Client: My target is ribosome-binding factor A from the Parcubacteria group: MPSELRREKIENLLREELAKILDRDIEFPGRTIVTVTRVKSSVDGHYANAYVSILGADPAGALAALKKTIYHIQKSVNKKIRIRPVPRIAFKIDAEEFNRERVEKRIAVLKRKGEL

My starting antibody Fv is: VH: DVQLQESGPSLVKPSQTLSLTCSVTGDSVTSRSWSWIRKFPGNRLEYMGYVEIDGKTYYNPSLKSRISITRDTSKNQYYLDLNSVTTEDTATYYCANFKGIYWGQGTLVTVSA VL: DIVLTQSPATLSVTPGNSVSLSCRASQSVNLLLHWYQQKSHESPRLLIKAASNRMSGIPSRFSGSGSGTDFTLSINSVETEDFGMYFCQQVYRNPSTFGGGTKLEIK

Predicted complex (target, then binder):
Amino acid sequence: MPSELRREKIENLLREELAKILDRDIEFPGRTIVTVTRVKSSVDGHYANAYVSILGADPAGALAALKKTIYHIQKSVNKKIRIRPVPRIAFKIDAEEFNRERVEKRIAVLKRKGEL
Amino acid sequence: DVQLQESGPSLVKPSQTLSLTCSVTGDSVTSRSWSWIRKFPGNRLEYMGYVEIDGKTYYNPSLKSRISITRDTSKNQYYLDLNSVTTEDTATYYCANFKGIYWGQGTLVTVSA
Amino acid sequence: DIVLTQSPATLSVTPGNSVSLSCRASQSVNLLLHWYQQKSHESPRLLIKAASNRMSGIPSRFSGSGSGTDFTLSINSVETEDFGMYFCQQVYRNPSTFGGGTKLEIK
């Protein structure tokens, strides 16, 4: 299997497992919803960025919750993932998802003002 | 593995207080935010309220003066108290975590004279 | 309160066919809308969070779409285990509210 294709399969596996872990194990403050949108692993497989979309009242609180529970999250990934090395997970805000949301909000504002 | 189980009376008389217990296993009752939701005859769902990890509560304004949600850490339970019930409070009552991932099996409570 | 109107109230379908269920909100709820399934004598099961994010363990034949006031739950190639009630829930404003439900039944 080409190394690029293998990396994509690992990234999809991590995304699915992280989504399960966040849904089942992590409590986010208020009415805040966190979704893992994509995962990018390093070429050597030692690191992976898990990108998240944060919707709701307290995005800073949701990031703090992820940081507070990263040890638990990493431990759960280590138990489930059989590939070695197991990547060290870091959470990042999905900039592309953030930009799309901003555009949708601007369109909604313009529609309310009658400018669209 | 988190599991929730409702318990309490199946029959309550009008004007009395409906008191239900949700027993939590697989996690601490103070580790999550917890909700009460009910389903009326005819399949209408109503969100009654929740208690947060820090103990703060939210109650649906339609129930505000009648509802109380509390926790007992030593028993690992949380509770619903609904005062001054009428036949319109007849429903299946569910406990659930705030995120809606874990639910009890539900308990039918009938309010009748 | 934000009113969620689900349509149709009842949807009769032959297994193998695809269906779409509608949820309309009385005001924008952005993306903060969930979909649940509830079969007879069972507790609700969260299918889709935040309009389009399928929960883990939910079959890929379920998908959600929409934003603002109009939302759709799609089921491709309905299976016999899919029959039951479907509810939408907005989590944008307290009190959180549910739609009146759509009953999916065998034709």
């Amino acid at each position: 299997m080409p190394s690029e294709l293998r990396r994509e399969k690992i990234e999809n596996l991590l995304r699915e497992e992280l989504a399960k872990i966040l849904d089942r194990d992590i409590e986010f403050p208020g009415r805040t919803i966190v979704t893992v949108t994509r995962v990018k692993s390093s070429v050597d497989g030692h690191y992976a960025n898990a990108y998240v979309s944060i919707l709701g009242a307290d995005p800073a609180g949701a990031l703090a919750a992820l940081k507070k529970t990263i040890y638990h999250i990493q431990k759960s990934v280590n138990k489930k993932i059989r590939i070695r090395p197991v990547p060290r997970i870091a959470f990042k805000i999905d900039a592309e998802e953030f930009n799309r949301e901003r555009v949708e909000k601007r369109i909604a504002v313009l529609k309310r003002k009658g400018e669209l | 593995d988190v599991q929730l189980q409702e318990s309490g009376p199946s029959l309550v008389k009008p004007s009395q207080t409906l008191s239900l217990t949700c027993s939590v296993t697989g996690d601490s009752v103070t580790s999550r935010s917890w909700s009460w939701i009910r389903k009326f005859p005819g399949n209408r769902l109503e969100y009654m309220g929740y208690v947060e990890i820090d103990g703060k509560t939210y109650y649906n304004p339609s129930l505000k003066s009648r509802i109380s949600i509390t926790r007992d850490t030593s028993k690992n339970q949380y509770y619903l108290d609904l005062n001054s019930v009428t036949t319109e409070d007849t429903a299946t009552y569910y406990c659930a975590n705030f995120k809606g991932i874990y639910w009890g099996q539900g308990t039918l409570v009938t309010v009748s004279a | 309160d934000i009113v969620l109107t689900q349509s149709p109230a009842t949807l009769s379908v032959t297994p193998g066919n695809s269906v779409s269920l509608s949820c309309r909100a009385s005001q924008s709820v952005n993306l903060l809308l969930h979909w649940y399934q509830q079969k007879s004598h069972e507790s609700p099961r969260l299918l889709i969070k935040a309009a389009s994010n399928r929960m883990s363990g939910i079959p890929s034949r379920f998908s959600g779409s929409g934003s603002g006031t109009d939302f759709t739950l799609s089921i491709n190639s309905v299976e016999t285990e899919d029959f039951g009630m479907y509810f939408c829930q907005q989590v944008y404003r307290n009190p959180s509210t549910f739609g009146g439900g759509t009953k999916l039944e065998i034709k």

Where does it sit?

Consultant: The modelled site runs from a helix bearing Lys20, Asp23 and Arg24, through a loop with Glu27 and Arg31, onto strands carrying Ile33, Thr35 and Leu55. I mark antibody residues HC or LC for heavy or light chain, numbered sequentially along each; unmarked residues are the target's. All structures and binding effects here are computed estimates that experiments would have to confirm.

Client: Does combining HC Ser31Asn, HC Phe98Leu and LC Asn53Val improve binding to the target?

Consultant: Yes, it is predicted to, and this candidate becomes the best design so far. LC Val53 gives up the asparagine's hydrogen bond to Thr35 but still packs there, plausibly suiting the threonine's methyl group. HC Leu98 loses the phenylalanine's contacts with Gly30 and Arg31, while HC position 31 only grazes Glu27 either way. These contacts don't explain the gain, and no single edit can take credit.

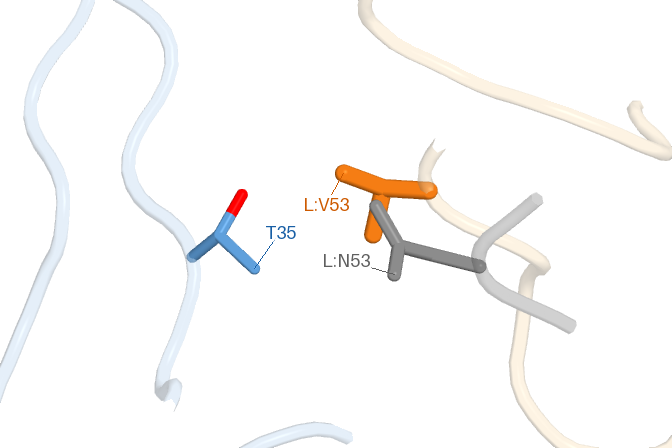
LC Asn53Val beside Thr35, with the old side chain gray, the new one orange and target residues blue. These views use one predicted model apiece and draw its polar contacts as dashes; only those that persist from model to model count as bonds in the text.

Client: Do HC Arg32Asn, HC Lys99Tyr and HC Ile101Asn together improve binding, or are they a liability?

Consultant: They're a severe predicted liability, leaving no reliable placement on the target. HC Arg32 hydrogen-bonds to the Arg24 backbone and packs on Glu27, HC Lys99 bonds to the backbone of Leu22, Asp23 and Ile26, and HC Ile101 rests on Asp23. Any of these could be the critical loss.

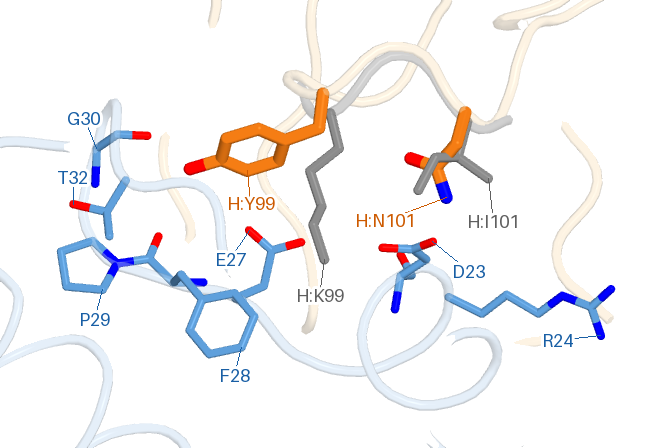
HC Lys99Tyr and HC Ile101Asn, laid onto the earlier pose near Asp23, Arg24 and Glu27.

Client: Could HC Ile101His alone weaken the interaction?

Consultant: Yes, it likely weakens it greatly. The isoleucine's packing on Asp23 gives way to an uncertain binding arrangement. I infer that this spot suits a branched aliphatic side chain better than a flat, polar ring, despite the nearby charge.

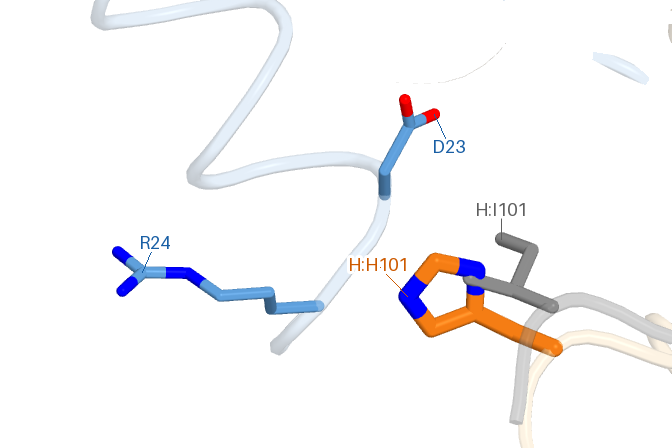
HC Ile101His near Asp23 and Arg24.

Client: Does HC Arg32Tyr improve binding?

Consultant: No, predicted binding is far worse, and the antibody has no convincing position. Arginine reaches the Arg24 backbone and lies against Glu27, putting positive charge beside an acidic stretch. Tyrosine probably cannot supply that combination of flexible reach and charge.

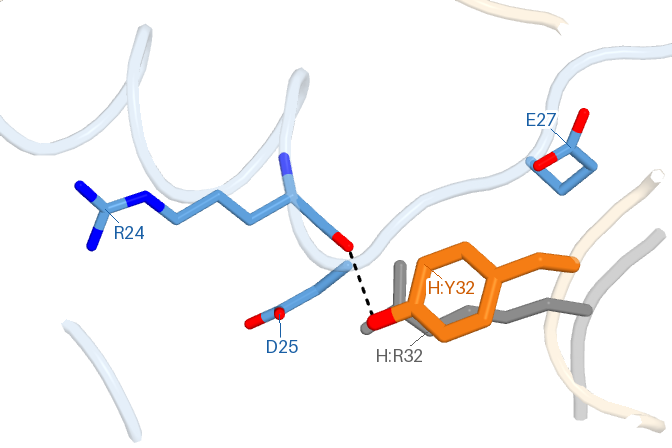
HC Arg32Tyr near Arg24, Asp25 and Glu27.

Client: Does LC Leu31His help, or is it a liability?

Consultant: It's a liability in the prediction. Leucine packs against Leu55, whereas histidine only brushes Leu55 and Glu104. LC Val91 gains packing on Arg31, but that apparently doesn't repay the loss of a well-matched hydrophobic pair.

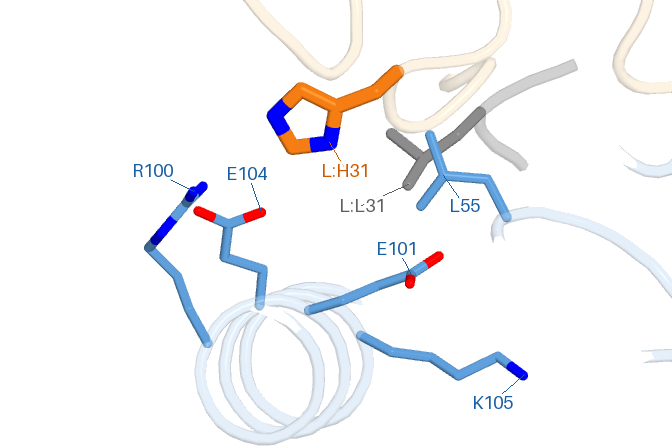
LC Leu31His near Leu55 and Glu104.

Client: Could HC Arg32Ser with LC Leu32Ile and LC Arg93Leu weaken the interaction?

Consultant: Yes, a large loss is expected, with no trustworthy complex. LC Leu32 packs on Ile33 and Leu55, and LC Arg93 merely skims Arg31. Removing HC Arg32 from Arg24 and Glu27 is my main suspect, given the tyrosine result, though the LC edits may contribute.

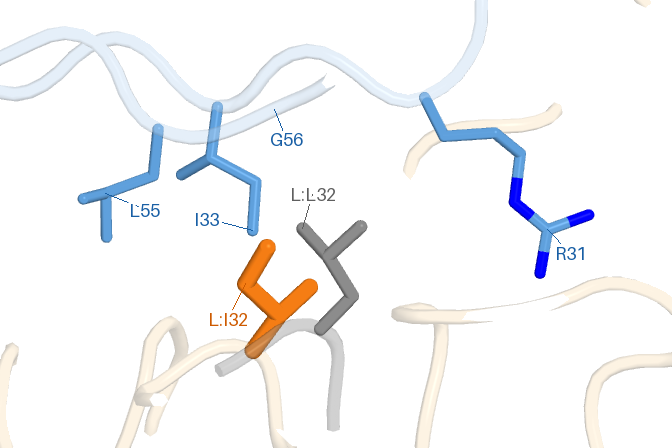
LC Leu32Ile near Arg31, Ile33 and Leu55.

Client: Does HC Lys99Glu improve binding?

Consultant: No, it makes predicted binding much worse, and the docking becomes uncertain. Lysine's ammonium group donates hydrogen bonds to the backbone of Leu22, Asp23 and Ile26, where the helix ends and carbonyl oxygens typically favor a positive charge. Glutamate cannot donate those bonds and probably meets repulsion.

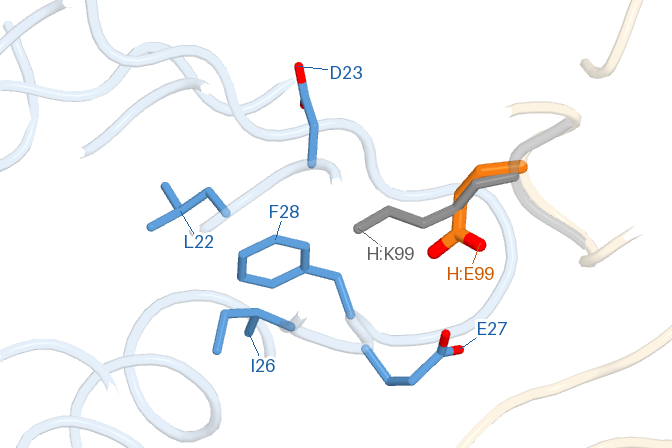
HC Lys99Glu, laid onto the earlier pose near Leu22, Asp23 and Ile26.

Client: Are HC Ile101Tyr, LC Leu32Asp and LC Val91Glu together an improvement or a liability?

Consultant: A major predicted liability, with no dependable pose. HC Ile101 no longer covers Asp23, and carboxylates replace both LC Leu32, which packs on Ile33 and Leu55, and LC Val91, which lightly touches Arg31 and Ile33. Burying charge against hydrophobic residues is usually costly, but the HC edit might suffice.

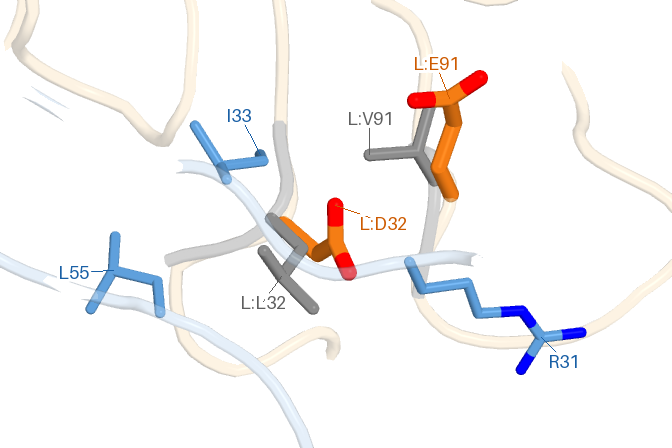
LC Leu32Asp and LC Val91Glu, laid onto the earlier pose near Arg31, Ile33 and Leu55.

Client: Could LC Ser56Tyr weaken the interaction?

Consultant: Unlikely; predicted binding stays similar. Tyrosine keeps serine's contact with Lys20 and adds packing and a hydrogen bond with Arg24. Contacts with such flexible, solvated side chains may be worth little, and the serine stays.

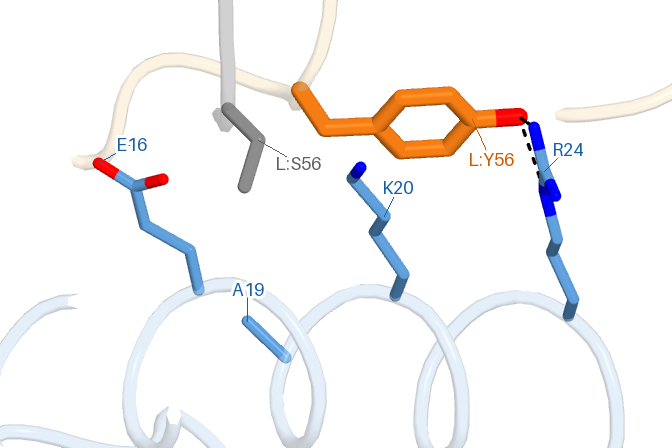
LC Ser56Tyr near Lys20 and Arg24.

Client: Does LC Asn30Trp improve binding?

Consultant: No, it's roughly neutral in the model. Asparagine scarcely reaches Lys105, while tryptophan lies against both Glu101 and Lys105. This charged patch outside the main site seems to offer a large ring little reward, so the edit isn't kept.

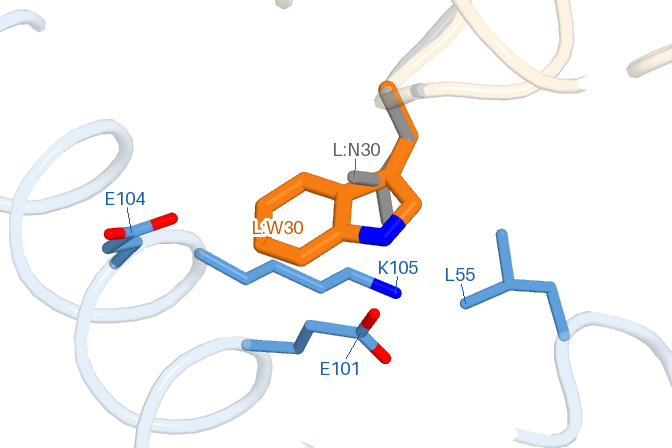
LC Asn30Trp near Glu101 and Lys105, with the old binder laid onto the new pose.

Client: Do HC Tyr102Glu, LC Leu32Tyr and LC Asn94Ser improve binding, or are they a liability?

Consultant: Neither; the set is predicted to be neutral and is left behind. LC Tyr32 keeps the packing on Ile33 and Leu55 and hydrogen-bonds to the Gly56 backbone. Further hydrogen bonds link HC Ser33 to Glu27 and LC Ser56 to Glu16. However, HC Glu102 loses most of the tyrosine's contact with Arg24, and LC position 94 remains marginal to Arg31. Gains and losses may cancel.

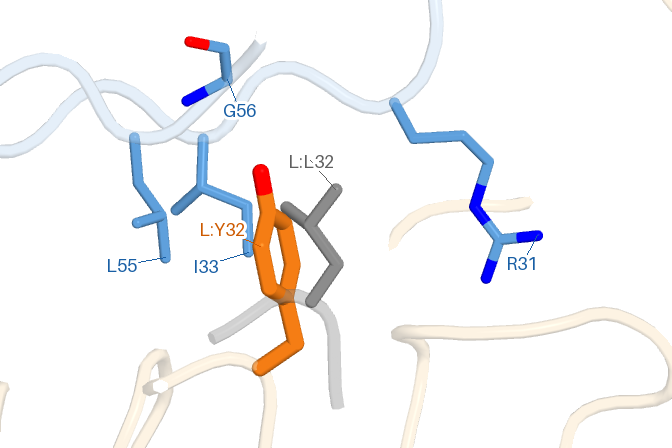
LC Leu32Tyr near Ile33, Leu55 and Gly56.

Client: Could LC Val53Tyr weaken the interaction?

Consultant: Unlikely; it should stay similar. Tyrosine extends the packing from Thr35 to Thr37, and LC Lys49 also meets Thr35. The added surface brings no computed advantage, so valine remains.

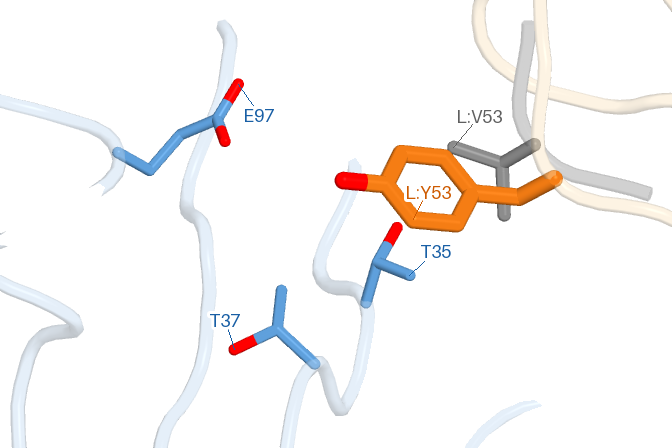
LC Val53Tyr near Thr35 and Thr37.

Client: Does LC Leu32Phe improve binding?

Consultant: Yes, the prediction improves, making this the best design so far. Phenylalanine retains leucine's contacts with Ile33 and Leu55 and also reaches Arg31. A broader nonpolar face probably covers this hydrophobic patch more fully.

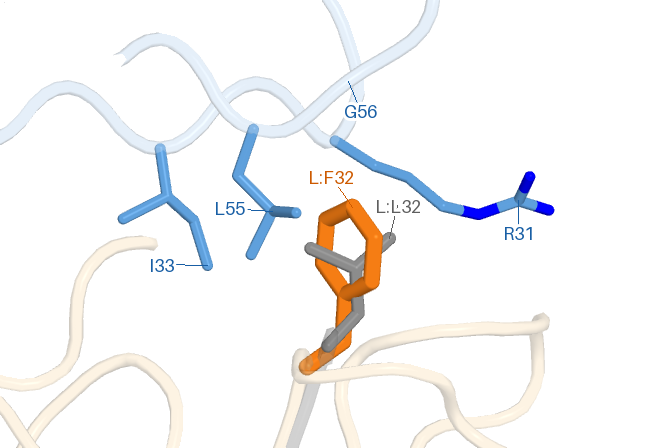
LC Leu32Phe near Arg31, Ile33 and Leu55.

Client: Is HC Ile101Thr with HC Tyr102Met and LC Ala50Phe an improvement or a liability?

Consultant: It's a serious predicted liability, and no clear binding mode emerges. The original residues pack on Asp23, Arg24 and Ile33 respectively. Phenylalanine may be too bulky where LC Ala50 sits against Ile33, but HC Ile101 is already known to be sensitive, so the cause stays open.

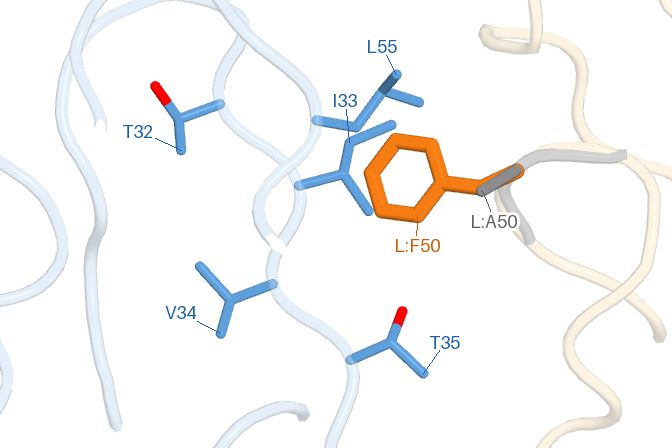
LC Ala50Phe, laid onto the earlier pose near Ile33, Thr35 and Leu55.

Client: Could LC Ser96Asp weaken the interaction?

Consultant: Unlikely; it should strengthen it, and this candidate is now the best design so far. Serine has no lasting target contact, whereas aspartate forms a salt bridge with Arg31. HC Leu98 now packs on that arginine too, suggesting that the charge pair holds it in a useful position.

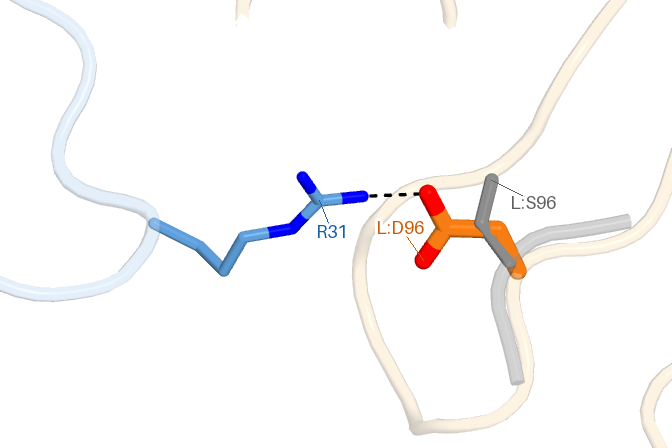
LC Ser96Asp beside Arg31.

Client: Does HC Ile53Thr improve binding?

Consultant: No, it's predicted to be about neutral. The smaller threonine keeps only a trace of isoleucine's packing on Glu27, which suggests that this contact contributes little. Isoleucine stays.

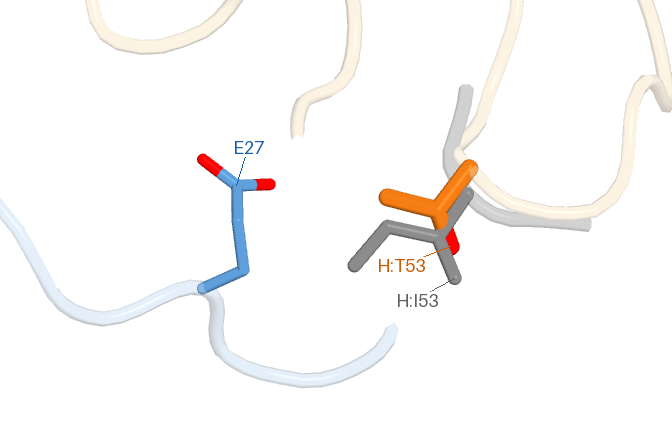
HC Ile53Thr beside Glu27.

Client: Does reverting with LC Phe32Leu improve binding, or is it a liability?

Consultant: It's a predicted liability. Both residues pack on Ile33 and Leu55 here, and the reversion even adds a salt bridge from HC Arg32 to Glu27 and a hydrogen bond from HC Tyr102 to the Arg24 backbone. The contacts don't account for the drop, but phenylalanine is preferred with or without LC Asp96.

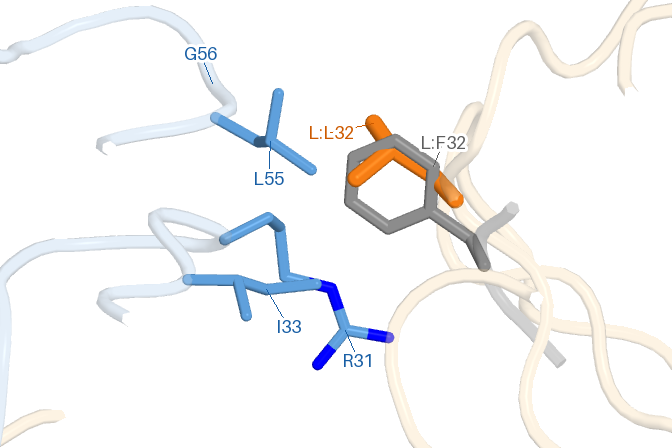
LC Phe32Leu near Arg31, Ile33 and Leu55.

Client: Could LC Ser56Gln weaken the interaction?

Consultant: Yes, it likely does, so serine is retained. Glutamine still packs on Lys20 and adds Ala19, leaving the loss unexplained. Size alone is a poor reason, since the larger tyrosine is tolerated.

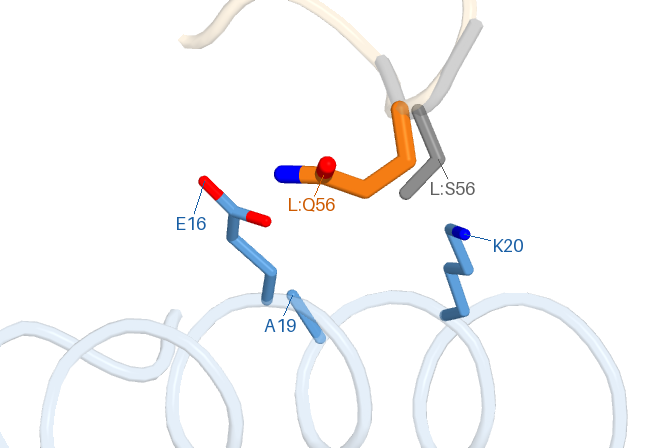
LC Ser56Gln near Ala19 and Lys20.

Client: Which design is best overall?

Consultant: The one carrying HC Ser31Asn, HC Phe98Leu, LC Leu32Phe, LC Asn53Val and LC Ser96Asp. It is predicted to bind far better than the start, with a confidently modelled interface: VH: DVQLQESGPSLVKPSQTLSLTCSVTGDSVTNRSWSWIRKFPGNRLEYMGYVEIDGKTYYNPSLKSRISITRDTSKNQYYLDLNSVTTEDTATYYCANLKGIYWGQGTLVTVSA VL: DIVLTQSPATLSVTPGNSVSLSCRASQSVNLFLHWYQQKSHESPRLLIKAASVRMSGIPSRFSGSGSGTDFTLSINSVETEDFGMYFCQQVYRNPDTFGGGTKLEIK

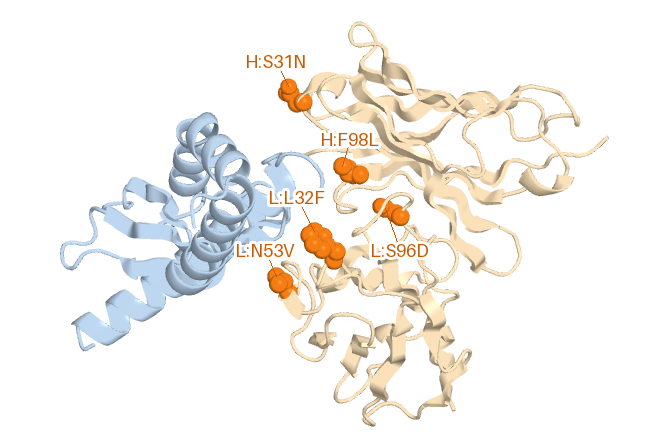
The final complex, with the target pale blue, the binder pale orange and side chains that differ from the start as orange spheres.

Client: So what does this target want from a binder?

Consultant: The predictions favor positive hydrogen-bond donors around the helix end and acidic loop. HC Lys99 engages the backbone of Leu22, Asp23 and Ile26, while HC Arg32 bonds to the Arg24 backbone and, in the final design, pairs with Asp25. Aliphatic HC Ile101 covers Asp23, which also forms a salt bridge with LC Lys49, a position no candidate varies.

On Ile33 and Leu55 they favor nonpolar packing, with leucine at LC 31 and phenylalanine at LC 32. Arg31 wants an acidic partner, supplied by LC Asp96, with HC Leu98 and LC Val91 alongside it.

They argue against replacing HC Arg32, HC Lys99 or HC Ile101, since every candidate doing so fares far worse, and against histidine at LC 31 or glutamine at LC 56. Large aromatics at LC 30, 53 and 56 add contacts without improving predicted binding.